# Editing an antibody Fv against an ABM domain-containing protein

The target is an ABM domain-containing protein from Ewingella americana.

Target sequence: MEVRVVATVVAKPEFVKEVTDAMHQLIEHSRQELGCLQYDLHQDIDHPETFIFYERWASQEALSQHNETEHLVGFARFIEKKVARLDIKRLKKIG

Starting Fv, with heavy (H:) and light (L:) chains each numbered sequentially: VH: QVQLVQSGAEVKKPGASVKVSCKASGYIFQLAAIHWVRQAPGQGLEWMGRIFGFDGVAKYAPRLQDRVTMTRDTSTSTVYMELSSLRSEDTAVYYCASLYGPEMYWGQGTTVTVSS VL: DVVMTQSPLSLPVTLGQPASISCKSSQSLVDANGNTHLNWFQQRPGQSPRRLIYQVSKRVPGVPDRFSGSGSGTDFTLKISRVEAEDVGVYYCLQRLNGTYLFGQGTRLEIK

Predicted structure:
Amino acid sequence: MEVRVVATVVAKPEFVKEVTDAMHQLIEHSRQELGCLQYDLHQDIDHPETFIFYERWASQEALSQHNETEHLVGFARFIEKKVARLDIKRLKKIG
Amino acid sequence: QVQLVQSGAEVKKPGASVKVSCKASGYIFQLAAIHWVRQAPGQGLEWMGRIFGFDGVAKYAPRLQDRVTMTRDTSTSTVYMELSSLRSEDTAVYYCASLYGPEMYWGQGTTVTVSS
Amino acid sequence: DVVMTQSPLSLPVTLGQPASISCKSSQSLVDANGNTHLNWFQQRPGQSPRRLIYQVSKRVPGVPDRFSGSGSGTDFTLKISRVEAEDVGVYYCLQRLNGTYLFGQGTRLEIK
Repeated sequence: MEVRVVATVVAKPEFVKEVTDAMHQLIEHSRQELGCLQYDLHQDIDHPETFIFYERWASQEALSQHNETEHLVGFARFIEKKVARLDIKRLKKIG
Repeated sequence: QVQLVQSGAEVKKPGASVKVSCKASGYIFQLAAIHWVRQAPGQGLEWMGRIFGFDGVAKYAPRLQDRVTMTRDTSTSTVYMELSSLRSEDTAVYYCASLYGPEMYWGQGTTVTVSS
Repeated sequence: DVVMTQSPLSLPVTLGQPASISCKSSQSLVDANGNTHLNWFQQRPGQSPRRLIYQVSKRVPGVPDRFSGSGSGTDFTLKISRVEAEDVGVYYCLQRLNGTYLFGQGTRLEIK
């Protein structure tokens, strides 16, 4: 069963460019994963430091494997001191 | 600086349960897994399971899956490992560890002693 | 059932000499994406373990270059080119297969 994820990343203002570049690298590697159905990055129109990932995964196992990849773990370490806030929600579609 | 701070030592009787906590700081809790690994006196390391910070989804070692439960609290960045139906063979040091980047960061260990 | 076998279990070494530790899996450690999930850990006396090598051969930053990992499929090796006094401890391989992790039995390295 598909699992959907929304992740909100608020970059610190001085690191917006650097974090954005890292996010594009993350997208590239994540889209190559066998269970990745969708992996899209959005920027809040009114808050350019606020980014939202929308992800679709083929199964919970595919999402669990994604969370163990070197590209995600490497990204997490890279952004550690460069983001002000992170929120991740696992979703089911109800509409 | 990544830190994992575990709850204190426990002495338990056979048949009881123990719940060990592991508070994480210095990294983004939601983006990493916390593993539990134990080491009986004079023995090697045994992987018990892992839990993801963001969704609380756990996977357990098959040998322990009937007795171990892992949970987390994102508001306190804390993971819990509960082991039930304790036996003397469960006497060990219990470590939490975070897979965060190429390093793996370890808690200080929690000694659990099971004796009659 | 997957079995991880380390050899030797005890490894006395003269200072400055090389050391080699073997880890064998009963099943291939290559996942569906072609990645091999084999790690090497060191545990010094009285300390928590630390990771030395990940993905077979990648050295963790800060680990001395005298440590190297190699292997493929089911057979893996950790080498120390010149053993130093601080290398005393127990070495473990750790593998991931199908979302579960398994340590080898450990190899105790001692200075003779």

Every structure and binding outcome here is computed, and none is measured.

## Step 1: L:Leu29Val

Q: L:Leu29, in CDR-L1, has no stable contact with the target. Would L:Leu29Val make the binder better?

A: Probably, yes, and the variant becomes the parent sequence. Valine makes no stable contact either, and L:Arg96 loses its salt bridge to target Glu68. The contacts do not explain the gain.

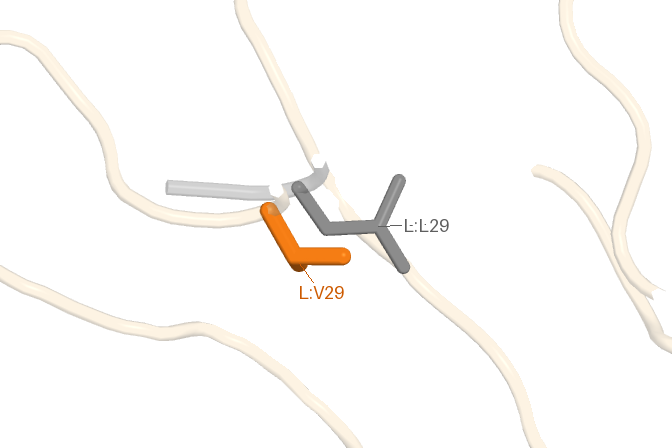
L:Leu29Val, with the old side chain gray and the new one orange; target residues, blue in close-ups, are too distant to appear. The close-ups each come from a single predicted structure, whose polar contacts are dashed; the text goes by what most predictions agree on, which may be fewer bonds.

## Step 2: H:Gly26Arg and H:Asp55Glu

Q: H:Gly26 (CDR-H1) grazes target Glu80, while H:Asp55 (CDR-H2) hydrogen-bonds to target Gln60 and forms a salt bridge with target Arg90. Is the H:Gly26Arg, H:Asp55Glu variant stronger or weaker than the parent sequence?

A: Weaker, by prediction. Glutamate keeps aspartate's contacts, and arginine finds no steady partner. Lost glycine flexibility or the longer acid could be responsible.

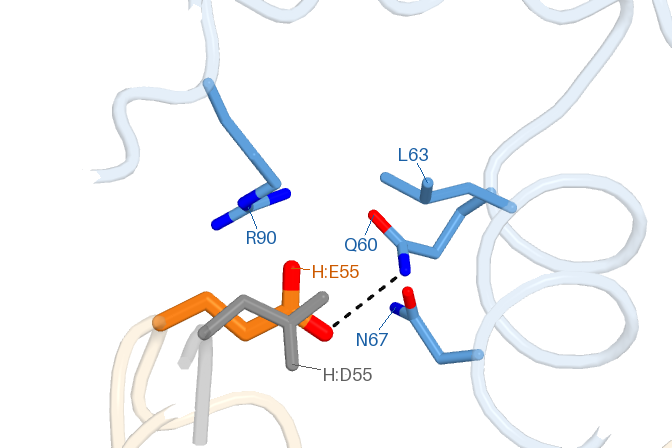
H:Asp55Glu with target Gln60, Leu63, Asn67 and Arg90.

## Step 3: L:Arg96Asn

Q: L:Arg96 (CDR-L3) lies against target Glu68 and hydrogen-bonds to its backbone. Does L:Arg96Asn improve or worsen binding?

A: It greatly worsens predicted binding, leaving no reliable model of the complex. Asparagine is probably too short to replace arginine's contacts.

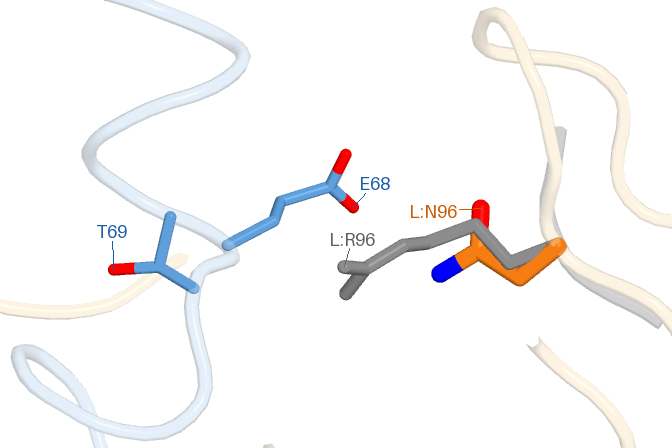
L:Arg96Asn laid onto the parent's pose, with target Glu68 and Thr69.

## Step 4: H:Val57Ile and L:Tyr101Glu

Q: H:Val57 (CDR-H2) rests on target Gln60, and L:Tyr101 (CDR-L3) touches and hydrogen-bonds to target Glu68. Does the variant with H:Val57Ile and L:Tyr101Glu gain or lose affinity?

A: It loses much of its predicted affinity and cannot be placed with confidence. Repulsion between the new glutamate and target Glu68 is plausible, though the bulkier isoleucine may contribute.

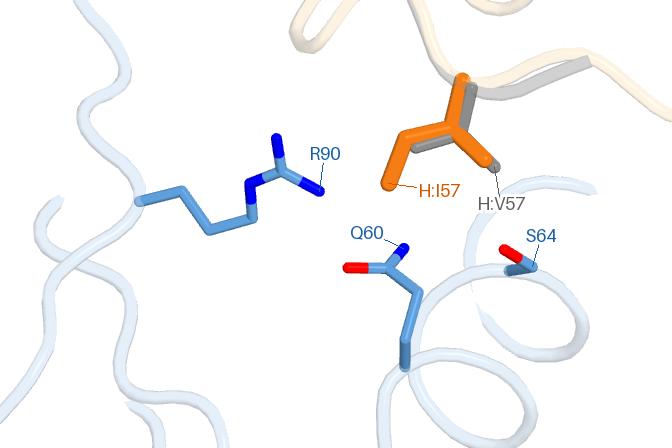
H:Val57Ile laid onto the parent's pose, with target Gln60, Ser64 and Arg90.

## Step 5: H:Gly101Arg

Q: H:Gly101 (CDR-H3) brushes target Val73 and Arg77. Would H:Gly101Arg make the binder better?

A: Probably not; it looks far worse, with no dependable binding mode. A large, positive side chain likely crowds this spot and repels target Arg77.

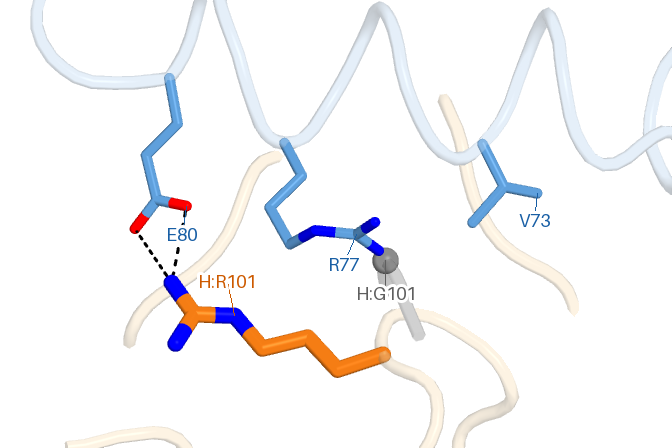
H:Gly101Arg with target Val73, Arg77 and Glu80.

## Step 6: L:Tyr101Phe

Q: L:Tyr101Phe removes only the hydroxyl from the tyrosine that hydrogen-bonds to target Glu68. Is this variant stronger or weaker than the parent sequence?

A: Much weaker in the prediction, and its placement is uncertain. Since the ring remains, the hydroxyl's hydrogen bond appears to be what matters.

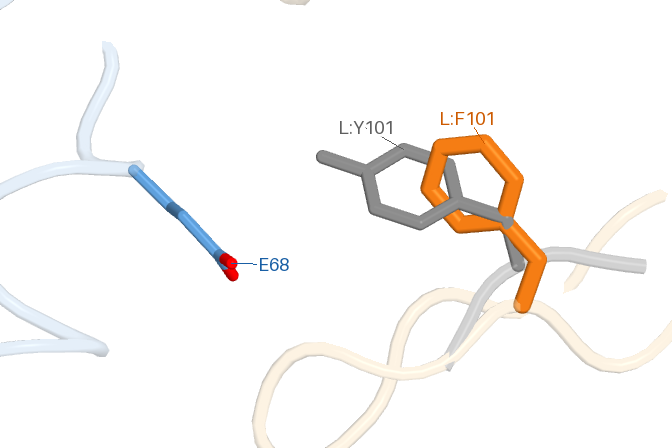
L:Tyr101Phe beside target Glu68.

## Step 7: H:Ile28Lys

Q: H:Ile28 (CDR-H1) sits against target Ile79 and Glu80. Does H:Ile28Lys improve or worsen binding?

A: It sharply worsens modelled binding, and no convincing complex emerges. Although lysine could in principle pair with target Glu80, the site seems to need nonpolar packing.

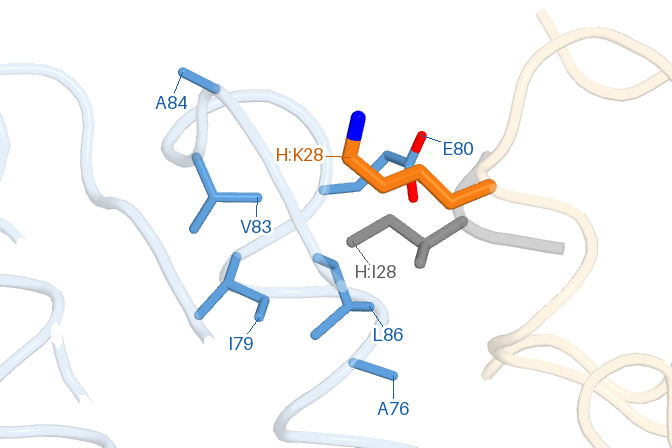
H:Ile28Lys with target Ile79, Glu80, Val83 and Leu86.

## Step 8: H:Leu31Asn and H:Tyr105Arg

Q: H:Leu31 (CDR-H1) contacts target Ala76 and Leu86, while H:Tyr105 (CDR-H3) leans on and hydrogen-bonds to target Arg77. Do H:Leu31Asn and H:Tyr105Arg raise or lower affinity?

A: Expected affinity falls steeply, with no trustworthy pose. Asparagine brings polarity to a hydrophobic patch, and arginine puts like charges together. Either could explain the loss.

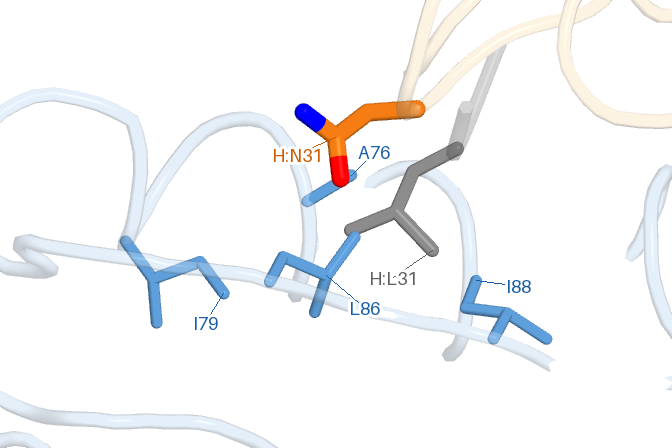
H:Leu31Asn laid onto the parent's pose, with target Ala76, Ile79, Leu86 and Ile88.

## Step 9: L:Asn98Gln

Q: L:Asn98 (CDR-L3) lightly touches target Glu61 and Gln65. Would L:Asn98Gln make the binder better?

A: Probably not; it looks worse. Glutamine makes the same faint contacts, and L:Arg96 even regains its salt bridge to target Glu68, so the contacts leave the loss unexplained.

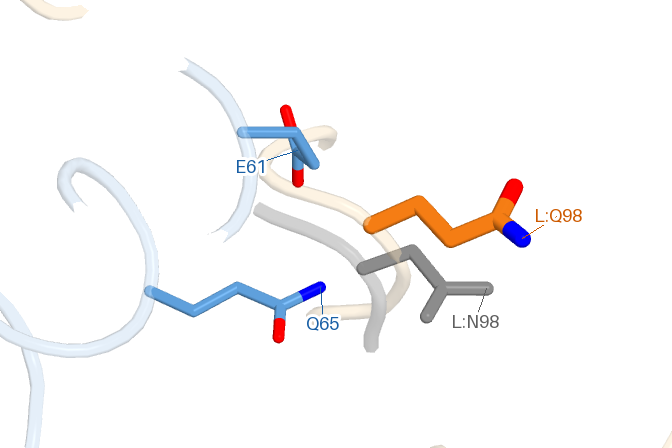
L:Asn98Gln near target Glu61 and Gln65.

## Step 10: H:Phe52Leu and H:Asp55Ser

Q: In CDR-H2, H:Phe52 covers target Ser64, Asn67 and Glu68, and H:Asp55 engages target Gln60 and Arg90. Is the H:Phe52Leu, H:Asp55Ser variant stronger or weaker than the parent sequence?

A: Far weaker, as computed, and it does not dock reliably. A flat ring against the helix and a charged partner for target Arg90 disappear together, so their effects cannot be separated.

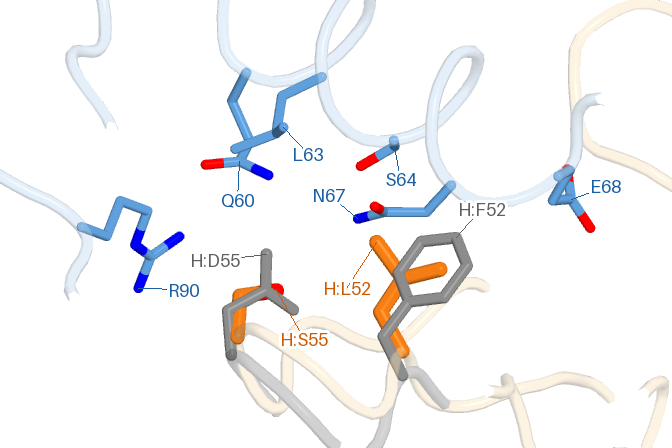
H:Phe52Leu and H:Asp55Ser laid onto the parent's pose, with target Gln60, Ser64, Asn67, Glu68 and Arg90.

## Step 11: L:Arg96Leu

Q: L:Arg96 offers target Glu68 both packing and a backbone hydrogen bond. Does L:Arg96Leu improve or worsen binding?

A: Predicted binding is far worse, with no clear pose. Neither polar asparagine nor nonpolar leucine substitutes, suggesting a need for arginine's combination of reach, charge and hydrogen-bond donors.

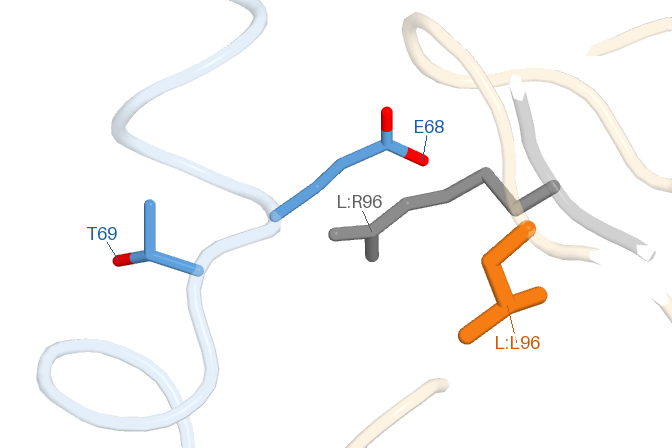
L:Arg96Leu laid onto the parent's pose, with target Glu68 and Thr69.

## Step 12: H:Arg50Trp

Q: H:Arg50 (CDR-H2) forms a salt bridge with target Glu68. Does the H:Arg50Trp variant gain or lose affinity?

A: It is predicted to lose heavily, and its bound position is unresolved. Tryptophan cannot balance the acid's charge, and its rigid bulk may not fit.

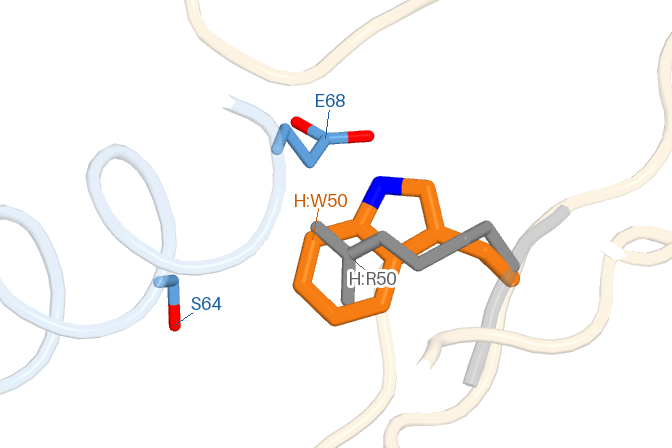
H:Arg50Trp laid onto the parent's pose, with target Ser64 and Glu68.

## Step 13: H:Leu31Phe and H:Phe54Lys

Q: H:Leu31 meets target Ala76 and Leu86, while H:Phe54 (CDR-H2) nestles against target Leu63, Ile88 and Arg90. Would H:Leu31Phe with H:Phe54Lys make the binder better?

A: Probably not; it looks much worse and yields no credible complex. Phenylalanine may overfill leucine's space, or lysine may be repelled by target Arg90.

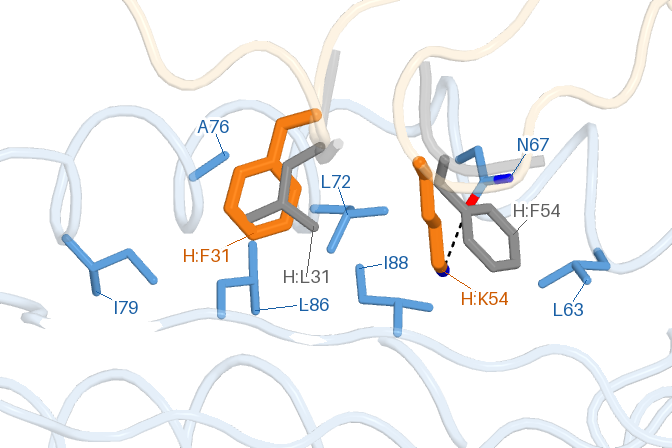
H:Leu31Phe and H:Phe54Lys with target Leu63, Ala76, Leu86 and Ile88.

## Step 14: H:Asp55Leu and H:Gly101Pro

Q: H:Asp55 bonds with target Gln60 and Arg90, and H:Gly101 skims target Val73 and Arg77. Is the H:Asp55Leu, H:Gly101Pro variant stronger or weaker than the parent sequence?

A: Far weaker, as modelled. Leucine still touches target Arg90 but forfeits the salt bridge and hydrogen bond, while proline's contacts stay faint. Elsewhere, H:Tyr27 and H:Tyr100 gain packing, L:Gln55 and L:Tyr101 lose some, and H:Gln30 loses its hydrogen bond to the backbone of target Leu86. The missing charge or a proline-stiffened loop may shift the whole fit.

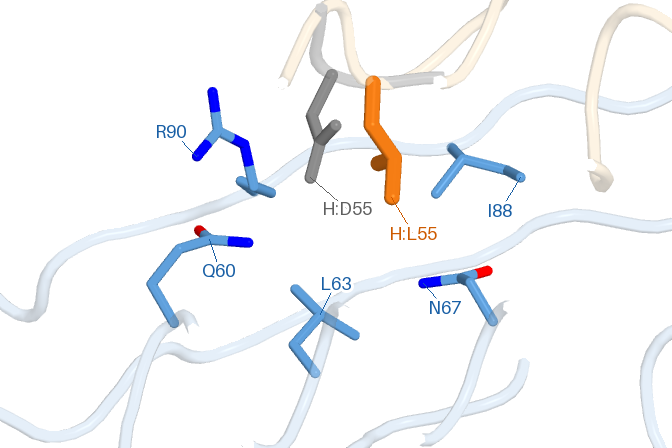
H:Asp55Leu with target Gln60, Ile88 and Arg90.

## Step 15: H:Ile28Phe

Q: H:Ile28 contacts target Ile79 and Glu80. Does H:Ile28Phe improve or worsen binding?

A: It improves predicted binding and joins L:Leu29Val in the parent sequence. The ring spans target Glu80, Val83 and Leu86. H:Gln30 moves its hydrogen bond from the backbone of target Leu86 to that of Ile88, and H:Phe54 reaches target Val5. Given the result with lysine, a broader nonpolar surface is the likely advantage.

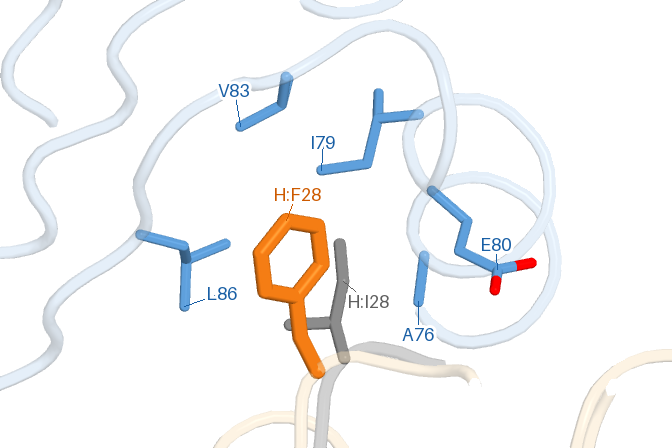
H:Ile28Phe with target Ile79, Glu80, Val83 and Leu86.

## Step 16: H:Phe54Val and L:Asn33Leu

Q: H:Phe54 now touches target Val5, Ile88, Lys89 and Arg90. L:Asn33 (CDR-L1) rests on target Leu34 and hydrogen-bonds to its backbone. Does the variant with H:Phe54Val and L:Asn33Leu gain or lose affinity?

A: It loses predicted affinity. Valine retains only target Ile88, while leucine meets target Glu33 and Leu34 without the hydrogen bond. H:Asp55 also loses its bond to target Gln60. Either edit could be responsible.

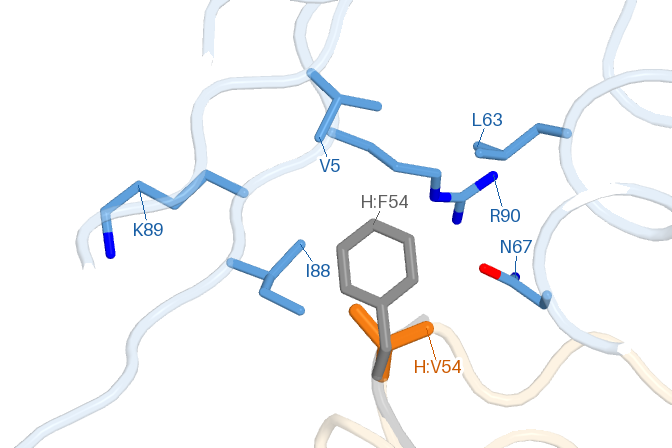
H:Phe54Val with target Val5, Ile88, Lys89 and Arg90.

## Step 17: H:Ala33Ile and H:Phe54Asn

Q: H:Ala33 (CDR-H1) has no stable target contact, whereas H:Phe54 lies against target Val5 and Ile88 through Arg90. Would H:Ala33Ile with H:Phe54Asn make the binder better?

A: Probably, yes, and both edits are kept. Isoleucine presses against target Glu68, while asparagine only grazes target Ile88. H:Gln30 returns to the backbone of target Leu86, and H:Asp55 loses its bond to target Gln60. The new packing may outweigh the lost ring, but neither edit is tested alone.

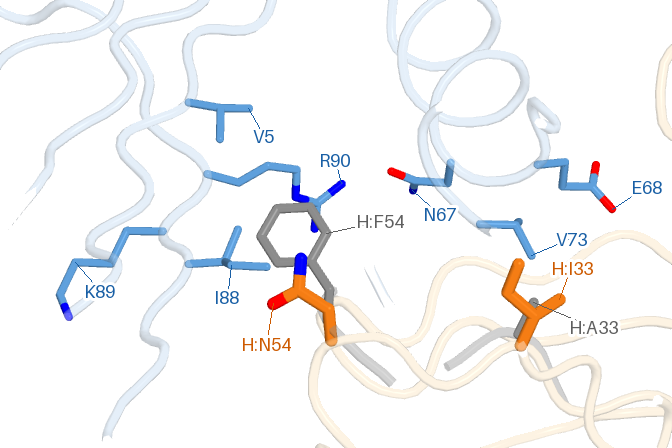
H:Ala33Ile and H:Phe54Asn with target Glu68, Val73, Ile88 and Arg90.

## The resulting design

The best design carries L:Leu29Val, H:Ile28Phe, H:Ala33Ile and H:Phe54Asn. It is predicted to bind far better than the starting Fv, with a confidently modelled interface.

Final sequence: VH: QVQLVQSGAEVKKPGASVKVSCKASGYFFQLAIIHWVRQAPGQGLEWMGRIFGNDGVAKYAPRLQDRVTMTRDTSTSTVYMELSSLRSEDTAVYYCASLYGPEMYWGQGTTVTVSS VL: DVVMTQSPLSLPVTLGQPASISCKSSQSVVDANGNTHLNWFQQRPGQSPRRLIYQVSKRVPGVPDRFSGSGSGTDFTLKISRVEAEDVGVYYCLQRLNGTYLFGQGTRLEIK

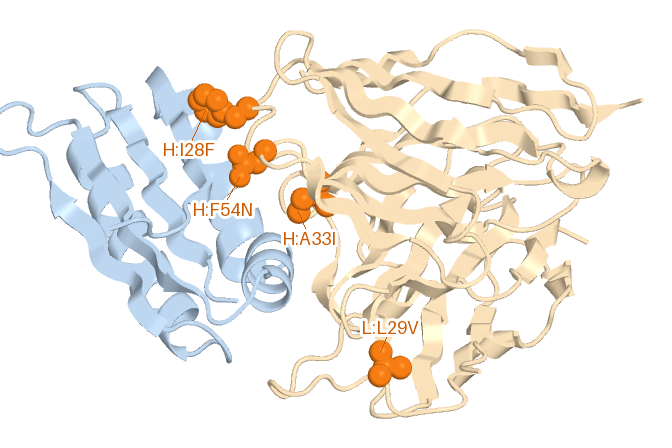
The final complex, with the target pale blue, the binder pale orange and side chains that differ from the start as orange spheres.

## What this target wants

The predictions favor surrounding target Glu68 with a salt bridge from H:Arg50, a backbone hydrogen bond from L:Arg96 and the hydroxyl of L:Tyr101. Every single edit tried at these positions is very costly. H:Phe52 and H:Ile33 add nonpolar packing there, though their evidence comes from paired edits.

They also favor hydrophobic side chains on the patch around target Ala76, Val83 and Leu86: an aromatic ring at H:28 and, less certainly, leucine at H:31, with H:Gln30 bonding to the nearby backbone. H:Tyr100 and the acidic H:Glu103 engage target Arg77 but are untested. Glycine at H:101 and aspartate at H:55 look safest unchanged, whereas H:54 can do without its ring, at least alongside H:Ile33.

The predictions argue against lysine at H:28, against removing the polar partners of target Glu68, and probably against placing like charges beside target Glu68, Arg77 or Arg90.